# Designing a minibinder against a bacterial Mrr domain protein

The target is a bacterial restriction endonuclease type IV Mrr domain-containing protein.

Target sequence: MAERLRSWIVEVLEHHRPLLAVAVRQRAKFEGWLKFELAVYAEEHGATGVEVETASDLGSRSDLSFNYDGKRYDIELKTCNTNYRMSGVLDCTRPITKNIASVVIDGKKLRQCSGDGIVAFCLFPVKAGDGQWIDYLNRIGSELGVSLSEREHTSRVTVPVRDGHRADIVVATFIVKGAGAAVASATVVGP

Starting binder: DFDELRDAVFSAYEERAPRVSPDEFVEIFRGFFESLIENNENDPAKRRAYAELFDEIAERIRALS

All structures and outcomes here are model predictions, not experimental measurements.

## F29M, F32V and S65A

Binder F29 rests against target L19 and W33, F32 nestles among target L19, A23, A28 and F30, and S65 has no lasting contact. What happens when all three shrink?

Result: The modelled interaction gets much weaker, so the starting design remains the parent. V32 reaches only target F30, and M29 just grazes target W33. Valine probably leaves this hydrophobic pocket underfilled.

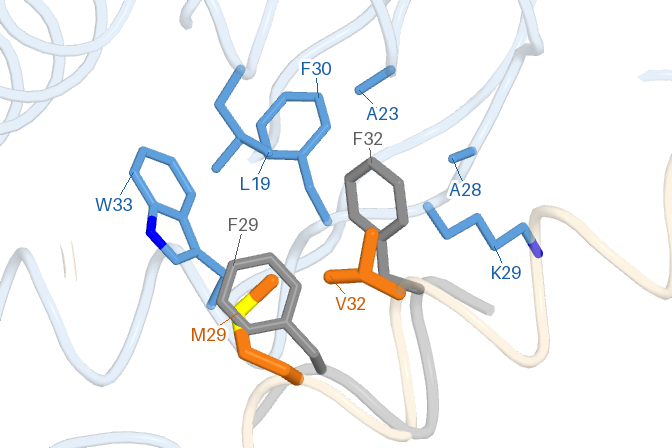
F32V and F29M near target L19, F30 and W33, with old side chains gray, new ones orange and target residues blue. In every panel, a dashed line is a polar contact in that particular model; the text follows the consensus of the predictions, so the two can differ.

## L5F, R16H and Y50E

Binder L5 touches target V22, and Y50 hydrogen-bonds to target Q26. Binder R16 lies along target F36, E37 and V40, forming a salt bridge with E37. Can the interface accommodate a new side chain at each?

Result: The candidate ranks far lower, and the model cannot place it reliably. Histidine is shorter than arginine and mostly uncharged, but no single change can be blamed.

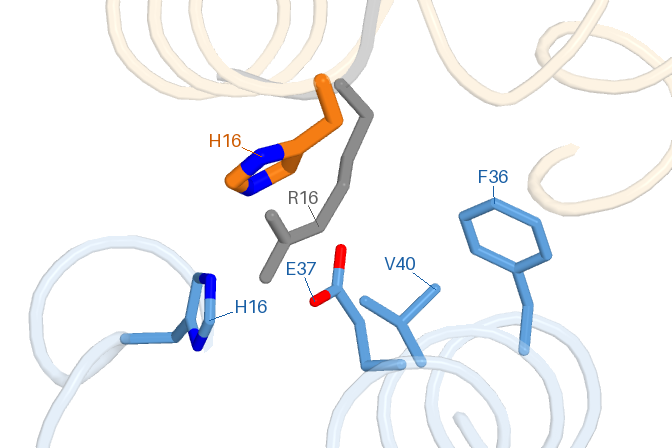
R16H near target F36, E37 and V40, with the candidate superimposed on the parent.

## D1I and F32H

Binder D1 brushes target R25 and R162, while F32 occupies the pocket beside target L19 and F30. How do a hydrophobic first residue and a polar ring fare?

Result: The pair is predicted to be very damaging, leaving no trustworthy binding arrangement. Burying histidine's polar nitrogens among nonpolar side chains may be costly, though D1I could also contribute.

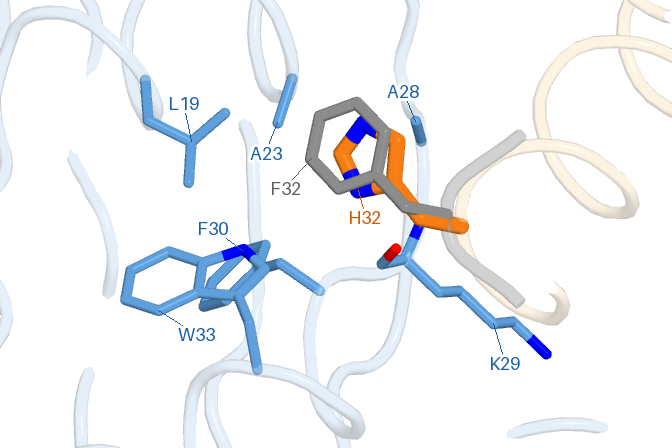
F32H among target L19, A23, A28 and F30.

## E15D, R16M and L36A

Binder E15 hydrogen-bonds to target H15 and H16, R16 pairs with target E37, and L36 leans on target Q26 and A28. How much do these contacts matter?

Result: The changes are predicted to be tolerated, and the parent stays. D15 keeps the bond to target H16 but approaches the like-charged E37, and A36 makes little contact. M16 lies against target W33, F36 and E37, so nonpolar packing may offset the lost salt bridge.

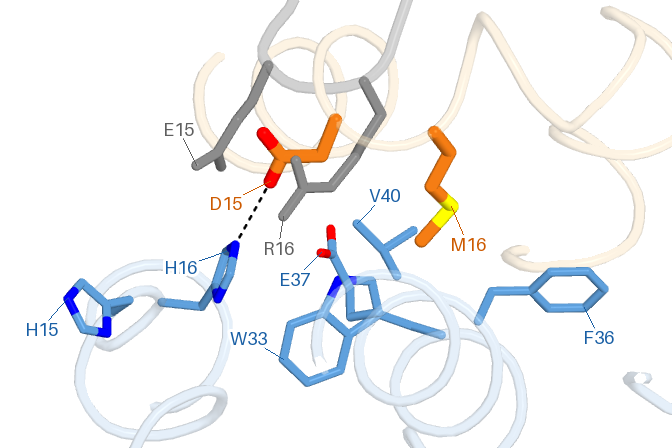
R16M and E15D near target H16, W33, F36 and E37.

## F10L and A12I

Neither F10 nor A12, both in the binder's first helix, touches the target consistently. Does it matter if one shrinks and the other grows?

Result: This candidate is predicted to bind much more tightly and becomes the parent. I12 now reaches target H16 and W33, while L10 still makes no lasting contact. Isoleucine probably fills a gap beside those rings, although the changes are not tested separately. Binder Y50 loses its hydrogen bond to target Q26.

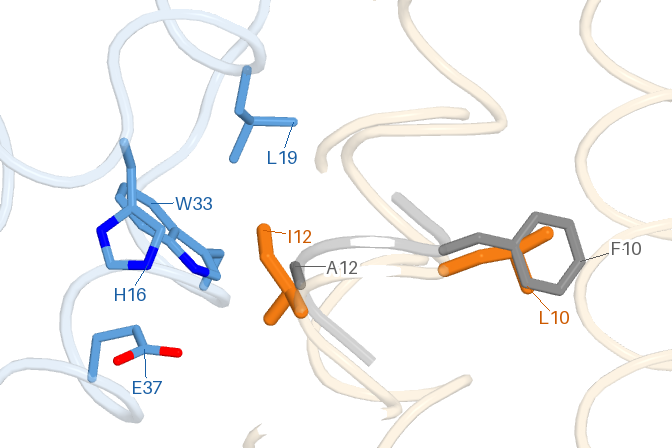
A12I and F10L, with target H16, L19 and W33.

## D1S, F29M and E38D

In the new parent, D1 forms salt bridges with target R25 and R162 and a hydrogen bond with target Q26. Binder F29 meets target L19 and W33, and E38 skims target R94. What does trimming all three do?

Result: The ranking is about level, and nothing is carried forward. S1 only grazes target R25, M29 retains target W33, and D38 loses touch. The salt bridges at position 1 seem dispensable, perhaps because water competes for exposed charges.

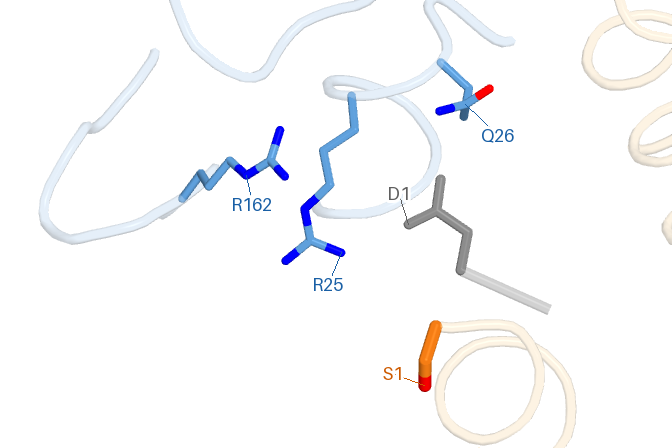
D1S beside target R25, Q26 and R162.

## E4I and F32W

Binder E4 touches target V22 and pairs with target R25, while F32 sits in its pocket. What comes of more hydrophobic bulk?

Result: The combination is computed to be strongly unfavorable. I4 keeps target V22 but loses the salt bridge. W32 adds target W33 to its neighbors, yet binder I12 loses W33 and binder L5 loses target V22. The larger ring may pry the first helix away.

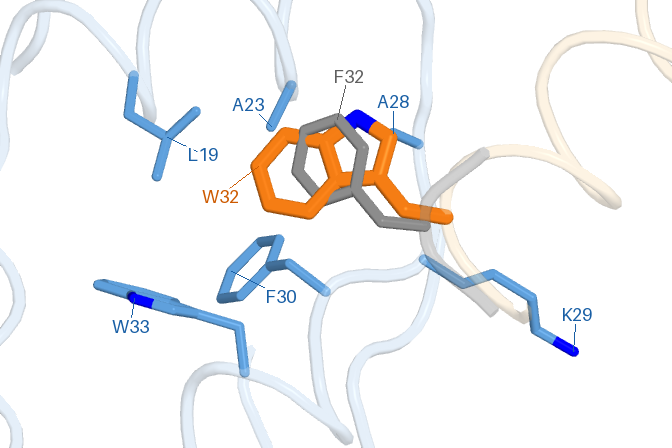
F32W among target L19, A23, F30 and W33.

## F29L and E38M

Binder F29 covers target L19 and W33, whereas E38 hardly reaches target R94. Can leucine and methionine stand in?

Result: The candidate ranks lower. M38 remains marginal, and L29 has no consistent target contact. Leucine, branched and shorter than methionine, may be unable to reach target W33.

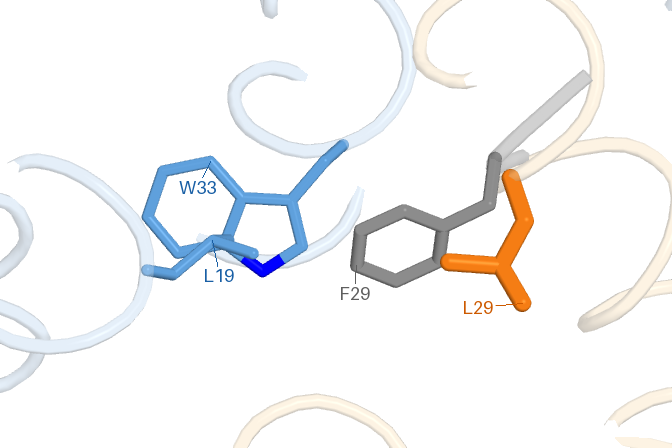
F29L near target L19 and W33.

## A8K and N40F

Binder A8 sits against target P18 and L19, and N40, in a loop, hydrogen-bonds to target Q26. What follows from enlarging both?

Result: Binding is predicted to be much weaker. F40 trades the hydrogen bond for contact with target L90. K8 scarcely meets target L19, and binder I12 loses target H16 and W33. A long, charged lysine plausibly disrupts the close fit that alanine allows.

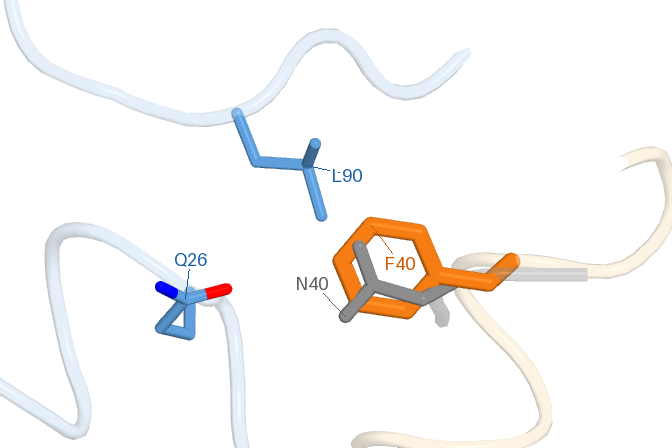
N40F with target Q26 and L90.

## E4L, L36I and K46A

Binder E4 contacts target V22 and R25, L36 rests on target Q26 and A28, and K46 lightly touches Q26. How does an entirely nonpolar trio compare?

Result: The modelled interaction is essentially unchanged, so the parent stays. L4 lies against target P18 and V22, perhaps compensating for the lost salt bridge. I36 keeps leucine's partners, and A46 has none.

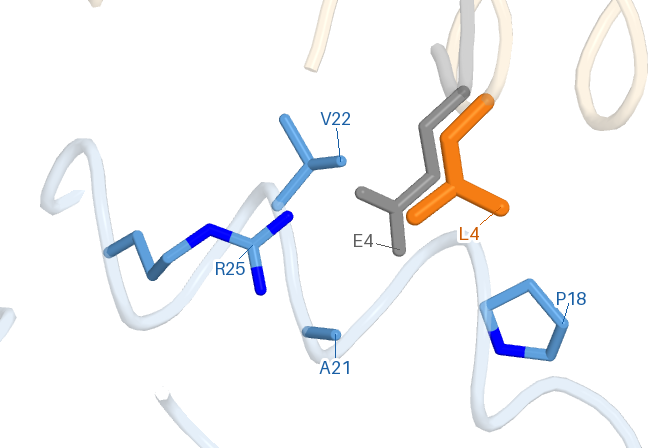
E4L near target P18, V22 and R25.

## P18S, F29M and G31P

Binder P18, in the first helix, makes no lasting target contact. In the second helix, F29 meets target L19 and W33, and G31 brushes target K29. What is the effect of removing one proline, adding another and swapping the ring for methionine?

Result: The set is predicted to be advantageous and becomes the parent. M29 touches target W33, while S18 and P31 form no persistent contacts. The contacts do not explain the gain, which may come from the binder's own backbone shape.

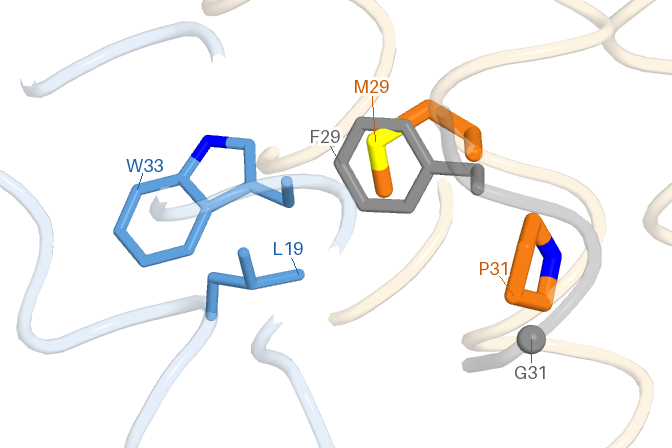
F29M and G31P, with target L19 and W33.

## E4P, M29R and S35N

Binder E4 engages target V22 and R25, and M29 touches target W33. Binder S35 sits against target A28 and hydrogen-bonds to the backbone of target K29. Where do proline, arginine and asparagine lead?

Result: The modelled interaction gets far weaker, and the binder sits differently. R29 forms a salt bridge with target E37, N35 drifts toward target E51 and V52, and P4 makes only glancing contact. Replacing nonpolar packing with a charge may help pull the helix out of place.

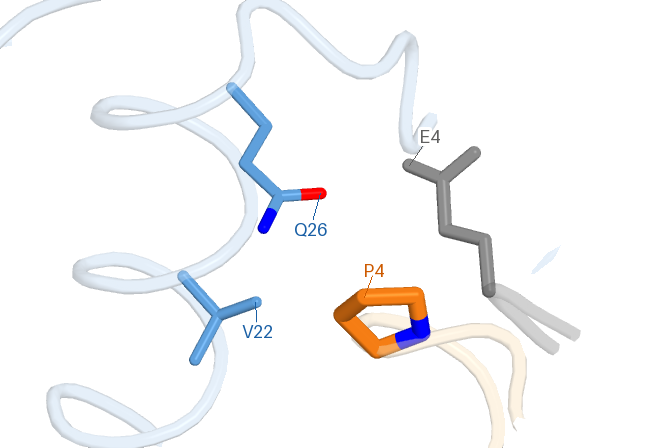
E4P near target V22 and Q26, with the parent superimposed on the candidate.

## D1L and L5M

Binder D1 interacts with target R25, Q26 and R162, and L5 with target V22. How does this end of the helix respond to leucine and methionine?

Result: The candidate ranks much lower. M5 keeps target V22, and L1 settles against target V22 and Q26 without the salt bridges. Since serine was tolerated at position 1, a bulky nonpolar group in polar surroundings is a likelier problem than lost charge alone.

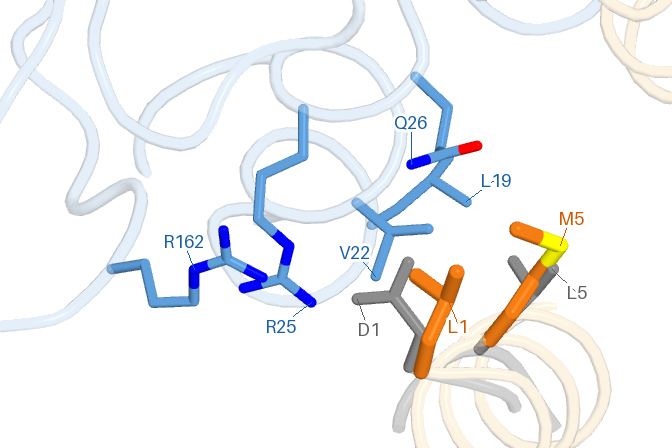
D1L and L5M near target V22, R25, Q26 and R162.

## V20A and F32Y

Binder V20, in a loop, touches target F36, and F32 fills the pocket at target L19, A23, A28 and F30. What if the first shrinks and the second gains a hydroxyl?

Result: The pair is computed to be unfavorable. A20 still meets target F36. Y32 keeps the pocket contacts and hydrogen-bonds to the backbone of target L19 and A23, but binder A8 loses L19. The new bonds may not repay the cost of burying a hydroxyl.

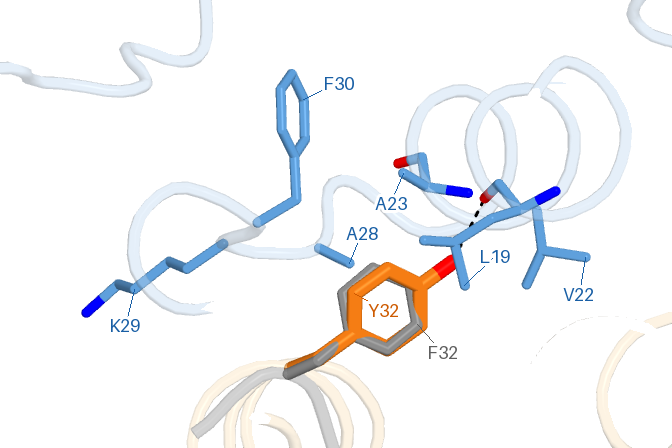
F32Y among target L19, A23, A28 and F30.

## D1Y and R16M

Binder D1 pairs with target R25 and R162, while R16 pairs with target E37 and lies across target F36 and V40. What happens when both charges go?

Result: This candidate is predicted to bind far more weakly. Y1 rests on target R25, and M16 contacts only target F36. R16M was tolerated earlier, which casts suspicion on the bulky tyrosine, although that was in a different parent.

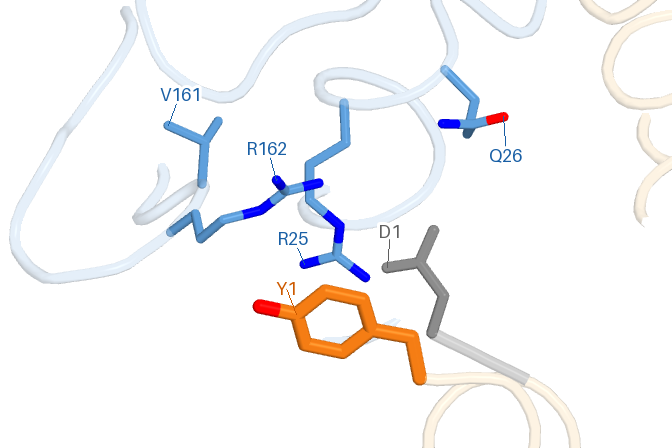
D1Y near target R25, Q26 and R162.

## I12A, V20I and M29F

Binder I12 contacts target H16, L19 and W33, V20 meets target F36, and M29 meets target W33. How does restoring two starting residues while enlarging V20 work out?

Result: The modelled interaction gets weaker. I20 keeps target F36 and F29 regains target L19, but A12 only skims target H16 and W33. This supports the idea that position 12 needs enough bulk to reach those rings.

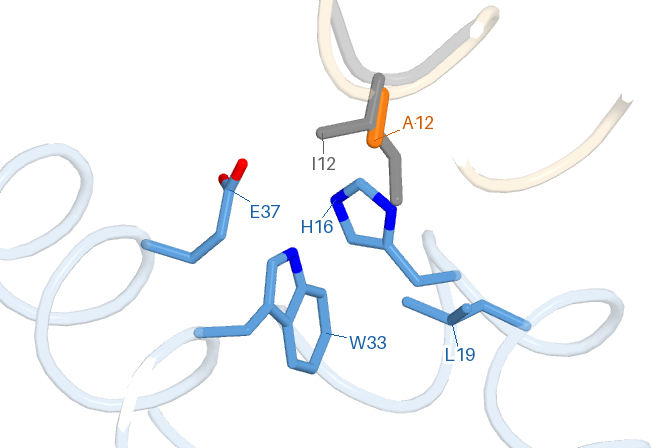
I12A near target H16, L19 and W33.

## What this target wants from a binder

The best design carries F10L, A12I, P18S, F29M and G31P. It ranks far higher than the start, and its interface is predicted with confidence.

Final binder: DFDELRDAVLSIYEERASRVSPDEFVEIMRPFFESLIENNENDPAKRRAYAELFDEIAERIRALS

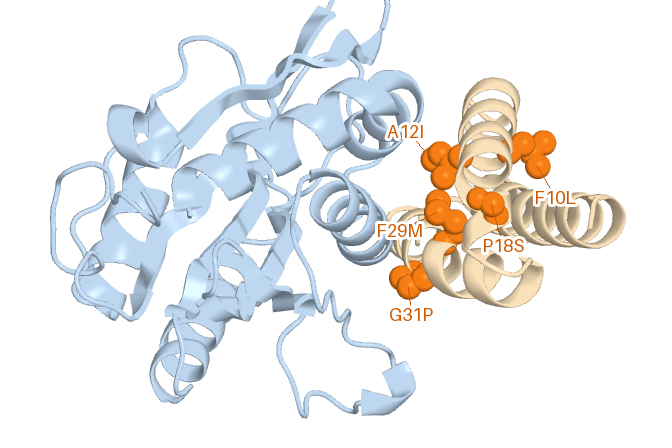
The whole final complex, with the target pale blue, the binder pale orange and side chains that differ from the start as orange spheres.

The predictions favor a closely fitted hydrophobic center: phenylalanine at binder position 32 among target L19, A23, A28 and F30, isoleucine at 12 against target H16, L19 and W33, methionine or phenylalanine at 29 beside W33, and a small alanine at 8.

Around that center, the best design pairs binder D1 and E4 with target R25, R16 with target E37, and R19 with target E43 and E44. Binder S35, N39 and N40 supply hydrogen bonds along target Q26 to K29. The edge appears more forgiving, since serine at 1, leucine at 4 and methionine at 16 each occur in a candidate that ranks level with its parent.

The predictions argue against replacing F32, shrinking I12, and placing a bulky residue at 1, lysine at 8, or leucine or arginine at 29. Every candidate carries several changes, so these preferences remain inferences.